# Nanobody substitutions against a Rhizobium MurR/RpiR family regulator

Target, a MurR/RpiR family transcriptional regulator from an unclassified Rhizobium (possibly a single domain): MVRAQSRLCAPKDLEAFRQMIATRLLVFPDRSERVARLALDRPEAIAFGTLQSVARECAVANTTVFRAAQAAGFDGFADFRMMFIRHVRSRHKEK

Starting nanobody (VHH): DVQLQASGGGSVQAGGSLRLSCVASQNISDGYSWGWYRQVPGSQRERVALILDDNTRYAGSVEGRFTISRDNAKNSIYLQMNNLKPEDSAVYYCRAQDDSSYWGQGTQVTVSS

Modelled complex:
């Protein structure tokens, strides 16, 4: 069954991602929540990580990392990761 | 790096069928999200279909008419397009994702009234 999140646009940035989680527009079932929690706590771990490093840190399967990215409204992990890369870059420039 | 080659485009009349193929340069086993996208000049590339393991997702406009599938033995993914409409005319691209994103070259689909 296709999840209802297929009707949501992906968050444009990390602040939107946080807001959508806080308002329950995004819900991460089961182990995929671990990926969302890592992403909120340490966005650099996503931005500088690989699929395998993120999965290992969260103690989940690679497919769970993909599912978390899709639950967040992205087509896959690379698109999800790009949001965090942009976030890290914007904070670096502000320094 | 994964190299992708898309093929199977062409011209058909409305109501016709086409099957697009995308061949990968390496094994397309687990660990990749695969998809088909399409683009009309002047518009953003839009998602048509995704496949991850056994899970598939479709754009609402093509659901029930298009089927994405994969054949690991041939390192290929396919898009079976049935009941084609003029609105389906576009350049179609295949894509693979892991921590990076890889795009195939486009294949033109033209559906005439």
């Amino acid at each position: 069954m296709v999840r209802a999140q297929s009707r949501l646009c992906a968050p444009k940035d990390l602040e939107a991602f946080r807001q959508m989680i806080a308002t329950r527009l995004l819900v991460f079932p089961d182990r995929s929540e671990r990926v969302a929690r890592l992403a909120l706590d340490r966005p650099e771990a996503i931005a500088f990580g690989t699929l395998q490093s993120v999965a290992r840190e969260c103690a989940v399967a690679n497919t769970t990392v993909f599912r978390a990215a899709q639950a967040a409204g992205f087509d896959g992990f690379a698109d999800f990761r790009m949001m965090f890369i942009r976030h890290v870059r914007s904070r670096h420039k502000e320094k | 790096d994964v190299q992708l080659q898309a093929s199977g485009g062409g011209s058909v009349q409305a109501g016709g069928s086409l099957r697009l193929s995308c061949v990968a340069s390496q094994n397309i086993s687990d660990g990749y999200s695969w998809g088909w996208y399409r683009q009309v000049p002047g518009s953003q590339r839009e998602r048509v279909a995704l496949i991850l393991d056994d899970n598939t997702r479709y754009a609402g406009s093509v659901e029930g008419r298009f089927t994405i599938s994969r054949d690991n033995a041939k390192n290929s993914i396919y898009l079976q397009m049935n009941n084609l409409k003029p609105e389906d005319s576009a350049v179609y691209y295949c894509r693979a994702q892991d921590d990076s994103s890889y795009w195939g070259q486009g294949t033109q689909v033209t559906v005439s009234s």

The site is largely helical, with adjoining loops. In the starting complex, the binder's S33 (CDR1) and L52 (CDR2) rest against target F66, while framework residues Y37 and R47 engage target D75. In CDR3, R95 forms a salt bridge with target D79, and Q97, D98 and D99 make hydrogen bonds involving main-chain atoms around target L51, A78, D79 and R81.

All structures and binding outcomes here are predictions, with no measurements behind them. Residues are numbered sequentially along each chain, without an antibody numbering scheme. Each candidate modifies the binder and is compared with the incumbent, the best design so far.

1. N55->L in CDR2 gives a much poorer predicted binder. The asparagine only grazes target R67, and with leucine the complex cannot be modelled reliably. A hydrophobic side chain may be ill suited to a spot beside a charged arginine. The starting design remains the incumbent.

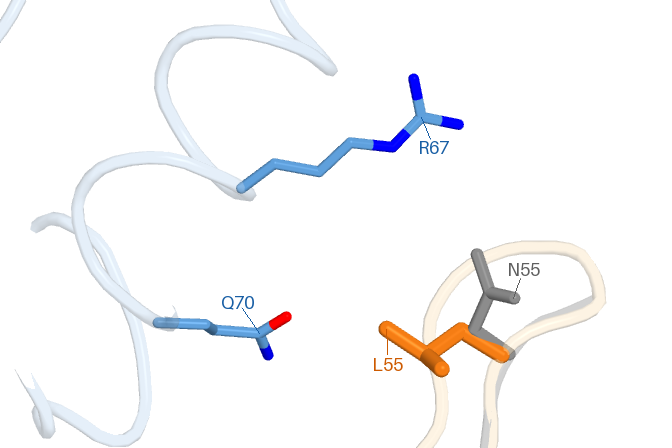
N55->L, overlaid on the incumbent's pose near target R67 and Q70, with the old side chain gray, the new one orange and target residues blue. Only one of the repeated predictions is pictured each time, with dashes for its possible hydrogen bonds; the discussion ignores those that don't recur across predictions.

2. L52->F/D53->N, both in CDR2, leaves predicted affinity about the same. Phenylalanine keeps the leucine's contact with target F66 and also reaches target T63, which position 53 brushes before and after. The pair is tolerated without a clear benefit and is not kept.

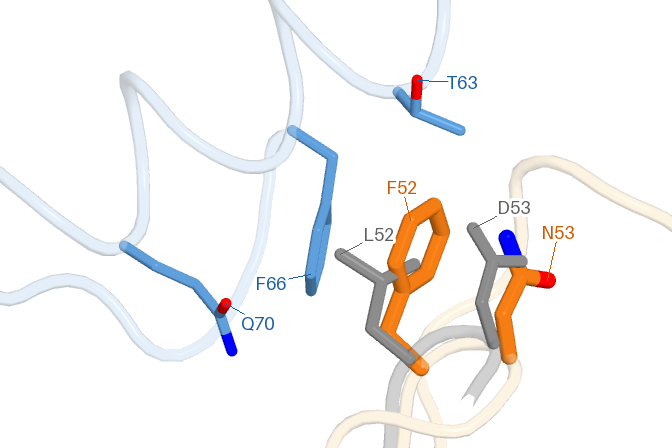
L52->F/D53->N beside target T63, F66 and Q70.

3. N55->D is predicted to boost binding. The marginal contact with target R67 becomes a salt bridge. Aspartate is close to asparagine in size but negatively charged, so charge pairing is the likely benefit, something leucine could not offer here. This candidate becomes the incumbent.

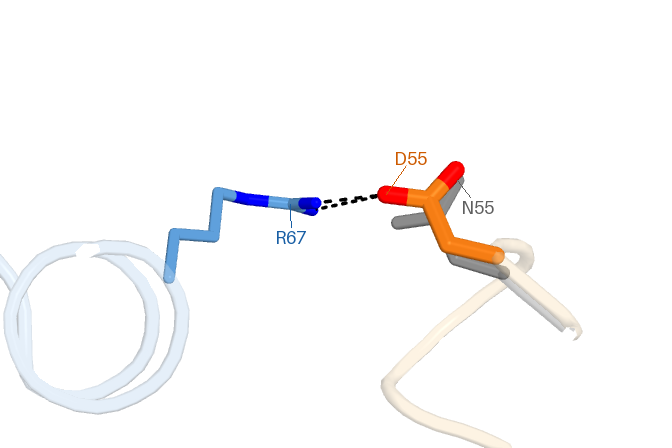
N55->D beside target R67.

4. With Y32->D in CDR1, predicted affinity decreases sharply. The tyrosine makes only glancing contact with target F66, yet the variant has no dependable placement on the target. So slight a contact does not explain the loss; the ring may instead support the binder's own loops.

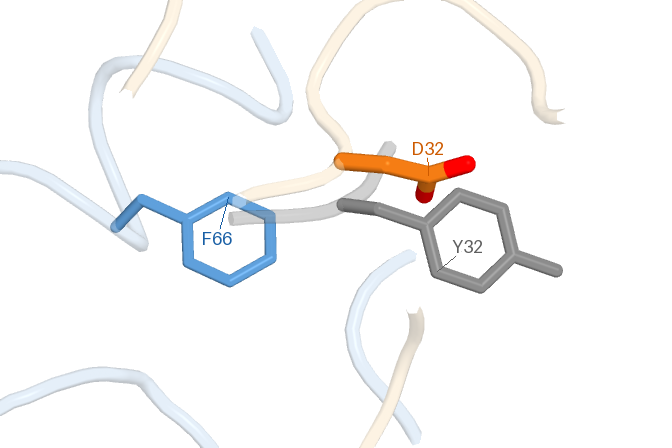
Y32->D, overlaid on the incumbent's pose near target F66.

5. Y32->V/D99->M is a far poorer predicted binder. Besides removing the CDR1 ring, it replaces a CDR3 aspartate that lies against target T50 and hydrogen-bonds to the target L51 backbone, with its own backbone bonding to target R81. No trustworthy complex emerges, and either substitution could be responsible.

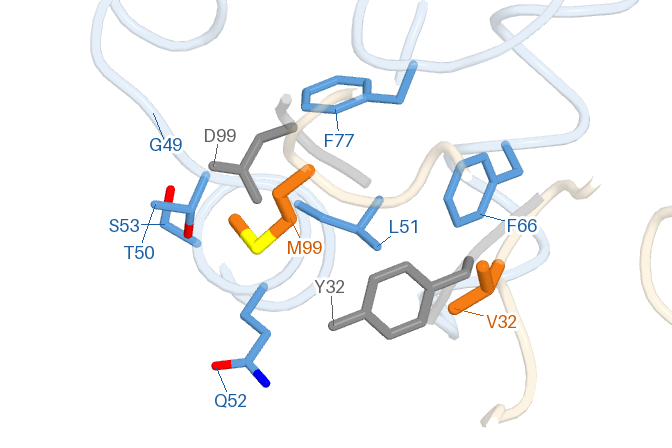
Y32->V/D99->M, overlaid on the incumbent's pose near target G49 to S53, F66 and F77.

6. Y32->N is predicted to diminish binding greatly. The light touch on target F66 again gives way to an uncertain binding mode. Since neutral asparagine fares badly too, charge alone is unlikely to explain candidate 4. Every replacement tried here lacks the large aromatic ring, which may be what matters.

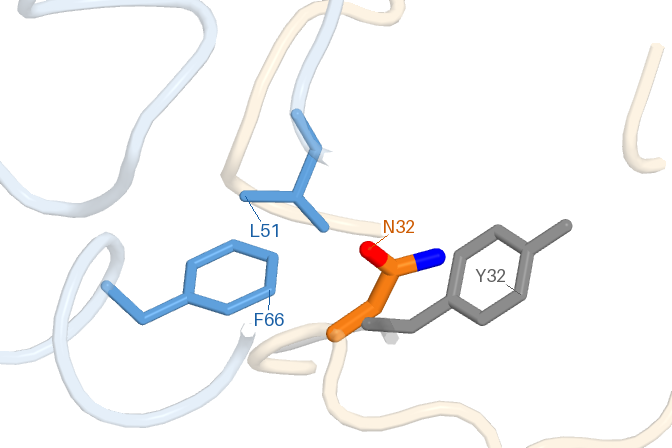
Y32->N, overlaid on the incumbent's pose near target L51 and F66.

7. Predicted affinity decreases with L52->R. Arginine still lies against target F66, as leucine does, but brings a positive charge to an aromatic patch near target R67. Together with the tolerated phenylalanine in candidate 2, this suggests a preference for a nonpolar side chain.

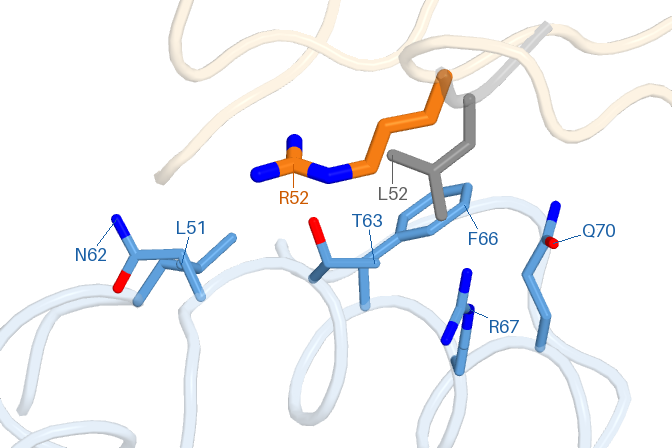
L52->R among target L51, N62, T63, F66, R67 and Q70.

8. R57->N in CDR2 yields a better predicted binder. In the incumbent, the long arginine only skims target Q70, whereas asparagine forms a hydrogen bond with it. Amides can both donate and accept hydrogen bonds, and the shorter side chain appears to suit the spacing. The new incumbent carries D55 and N57.

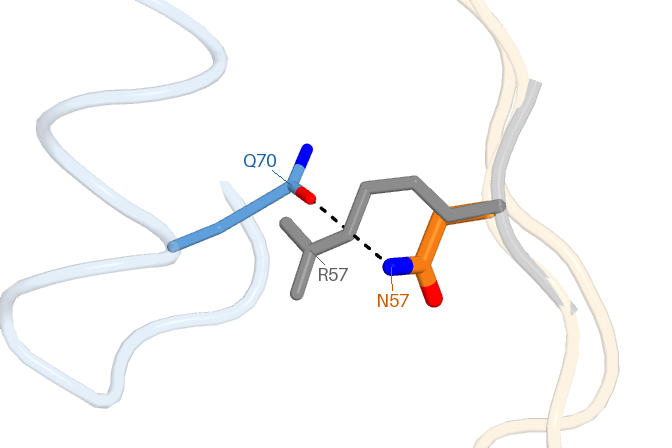
R57->N beside target Q70, with the earlier binder overlaid on the new pose.

9. S33->G/D99->G is predicted to diminish binding severely. It removes the serine side chain resting on target F66 and the aspartate side chain lying against target T50 and R81, and the variant cannot be placed with confidence. Lost packing and the added flexibility of glycine could both contribute, but the two positions cannot be separated.

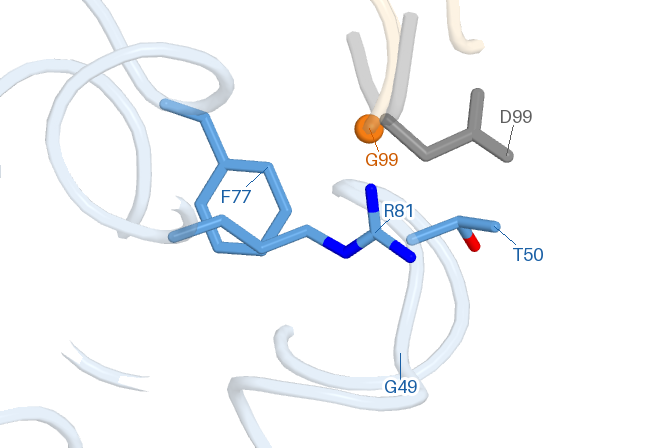
The D99->G substitution near target G49, T50, F77 and R81.

10. D98->N in CDR3 makes a much poorer predicted binder. Asparagine retains the hydrogen bonds to the backbones of target L51 and A78 and adds one to target Q52, but no longer packs against target T50 and L51. Elsewhere, binder R47 and L50 lose packing with target D75, and binder D55 with target F66. New contacts, including binder G31 to target Q52 and binder R95 to target D75, apparently do not compensate.

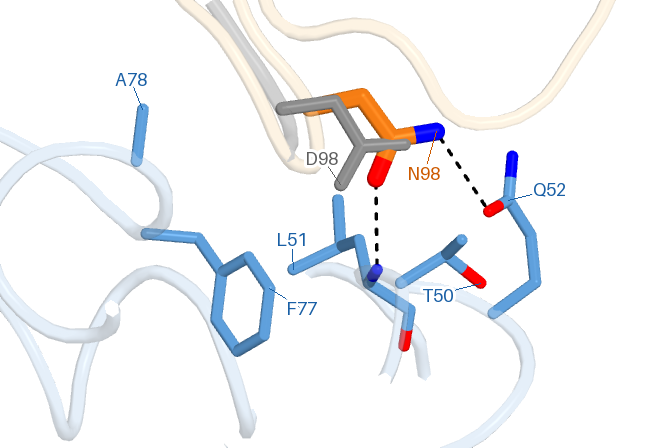
D98->N among target T50, L51, Q52, F77 and A78.

11. With L50->I/L52->I in CDR2, predicted affinity decreases steeply. In the incumbent, binder L50 touches target F66 and D75, while binder L52 nestles among target L51, N62, T63 and F66. The isoleucine variant has no reliable docking arrangement. Isoleucine is similarly hydrophobic but branches nearer the backbone, so shape probably matters at one or both positions.

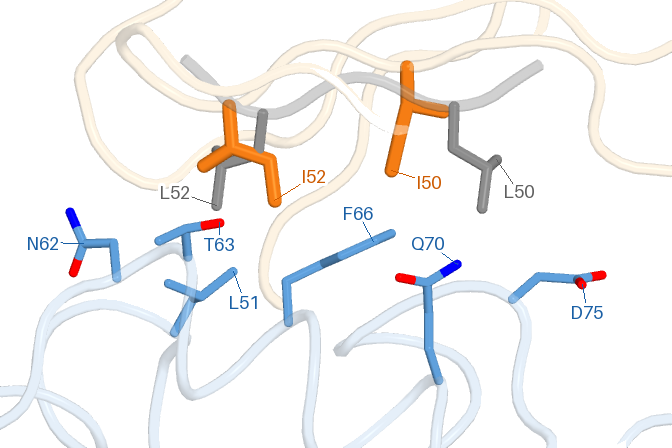
L50->I/L52->I among target L51, N62, T63, F66, Q70 and D75.

12. S29->D/D98->N is predicted to boost binding. S29 in CDR1 has no stable contact with the target, but D29 hydrogen-bonds to target Q52. N98 bonds to that same glutamine and to the target L51 and A78 backbones, as in candidate 10. Adding D29 thus turns an unfavorable substitution into a favorable pair, perhaps by securing Q52 from both loops. S29->D is not tried alone, so its independent value is unknown. Both substitutions join the incumbent.

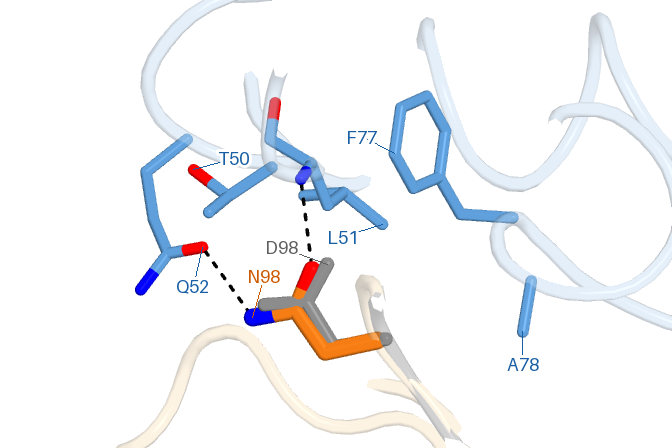
The D98->N substitution among target T50, L51, Q52, F77 and A78.

13. D99->A is a far poorer predicted binder. Alanine preserves the packing with target T50 and R81 and the main-chain hydrogen bond to R81. Further away, some contacts form, but binder D29 loses target Q52, binder L50 loses target D75, and binder D53 loses target T63. The aspartate may help position the loop or complement the positive charge of target R81.

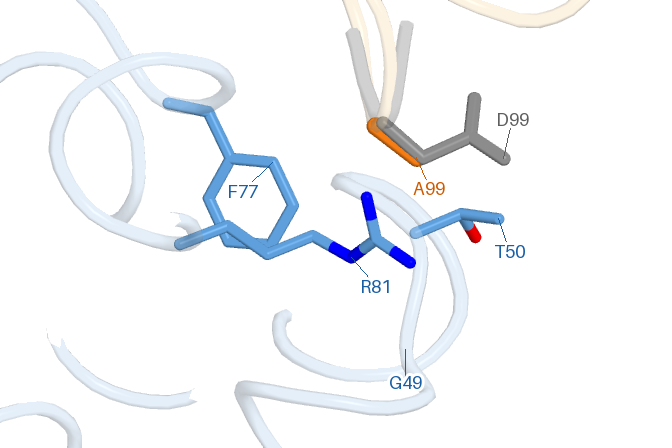
D99->A near target G49, T50, F77 and R81.

14. Predicted affinity decreases greatly with L50->R. Leucine touches target F66, Q70 and D75, while arginine retains only Q70 and forms no salt bridge with the acidic D75. The binder shifts, breaking the bond from D29 to target Q52 and pulling binder L52 off target L51 and N62. The long, charged side chain seems not to fit this space.

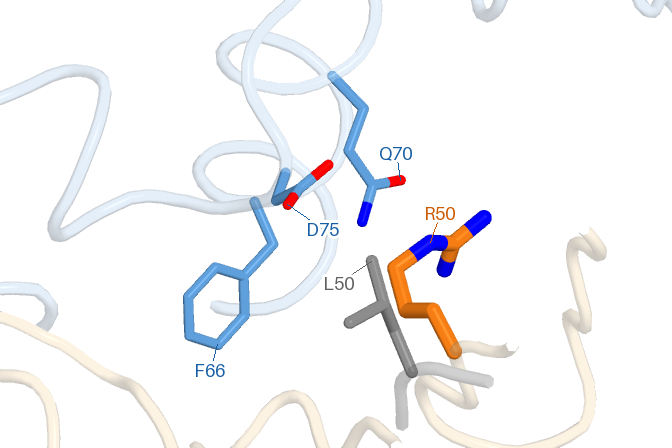
L50->R beside target F66, Q70 and D75.

15. I51->M/N98->W is predicted to diminish binding heavily. In CDR2, position 51 loses its faint contact with target F66. Tryptophan keeps the main-chain bond to target A78 but gives up the asparagine's bonds to target L51 and Q52, and binder D29 also releases Q52. A bulky ring plausibly disrupts this polar network, although the methionine may share the responsibility.

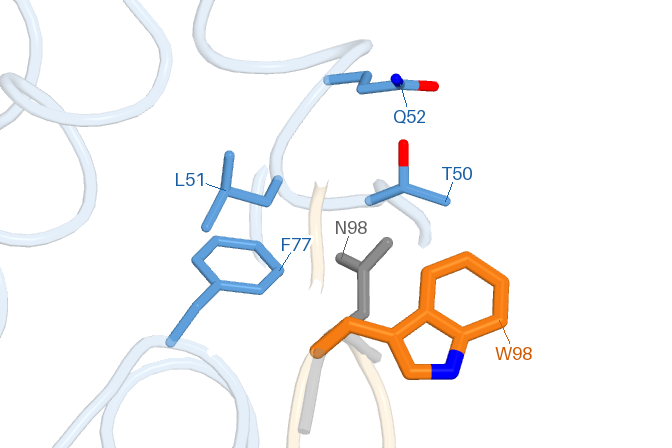
The N98->W substitution near target T50, L51, Q52 and F77.

16. I51->F gives a much poorer predicted binder. The isoleucine scarcely reaches target F66, and phenylalanine makes no lasting target contact. The binder nevertheless moves: despite some new polar contacts, its L50 leaves target F66, its L52 leaves target L51, and its D29 leaves target Q52. Position 51 probably acts indirectly, by supporting the neighboring leucines.

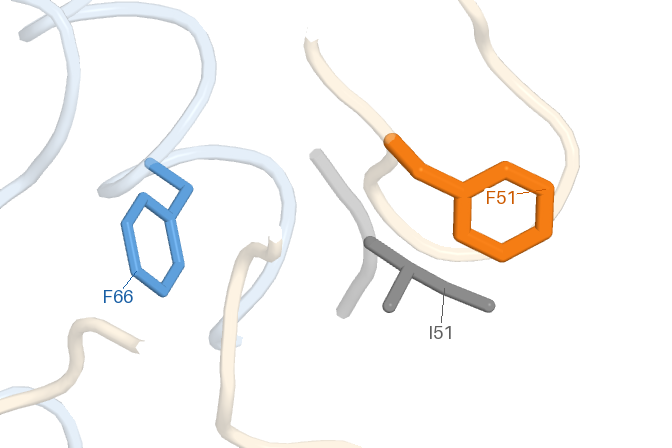
I51->F near target F66.

17. With D99->A/S100->Y in CDR3, predicted affinity decreases markedly. Alanine keeps the local contacts with target T50 and R81, while tyrosine adds only a fleeting touch on target R81 to the serine's weak one on target A78. The same distant contacts disappear as in candidate 13, so tyrosine does not rescue the alanine.

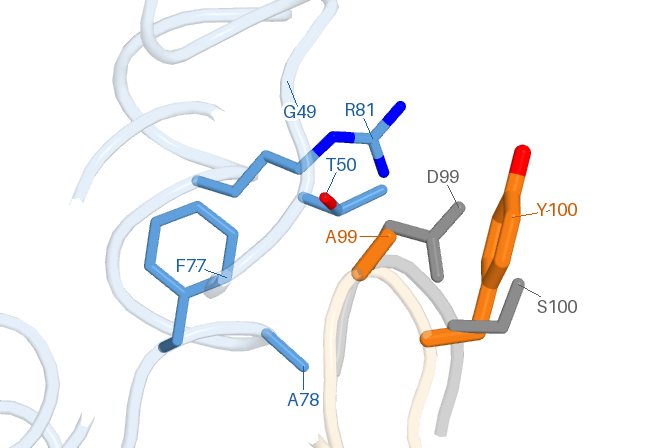
D99->A/S100->Y near target G49, T50, F77, A78 and R81.

18. S100->Y alone is a far poorer predicted binder. The ring merely grazes target A78 and R81. Binder R95 gains a salt bridge with target D75, but binder D29, L50 and D53 again lose target Q52, D75 and T63, respectively. Extra bulk at this edge may reseat the binder, though the local contacts do not show how.

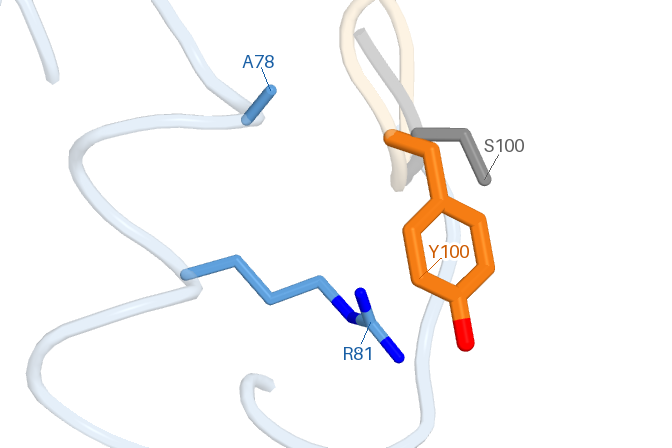
S100->Y beside target A78 and R81.

The best design overall is candidate 12, carrying S29->D/N55->D/R57->N/D98->N. It is a far better predicted binder than the start, and its interface is modelled with confidence.

Final nanobody: DVQLQASGGGSVQAGGSLRLSCVASQNIDDGYSWGWYRQVPGSQRERVALILDDDTNYAGSVEGRFTISRDNAKNSIYLQMNNLKPEDSAVYYCRAQNDSSYWGQGTQVTVSS

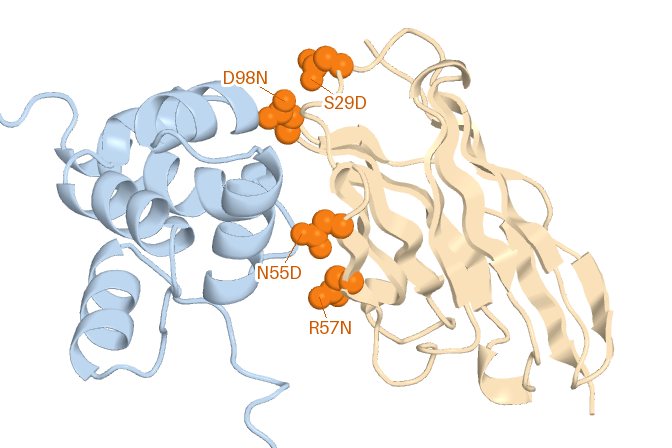
The final complex, with the target pale blue, the binder pale orange and side chains that differ from the start as orange spheres.

The predictions favor a nonpolar center around target F66, supplied by binder L50 and L52 with S33 alongside. Around it they favor short polar side chains: aspartate at binder position 55 for target R67, asparagine at 57 for target Q70, and D29 together with N98 for target Q52. Binder D99 is best retained against target T50 and R81. Binder Y37 and R47 at target D75, R95 at target D79, and Q97 along the target A78 and D79 backbone also carry the interface, although no substitution tests them.

The predictions disfavor arginine at binder positions 50 or 52, isoleucine at both, leucine at 55, N98 without D29, and added aromatic bulk at 51 or 100. They also favor keeping binder Y32, I51 and S100, which hardly contact the target but are costly to replace in every variant tried.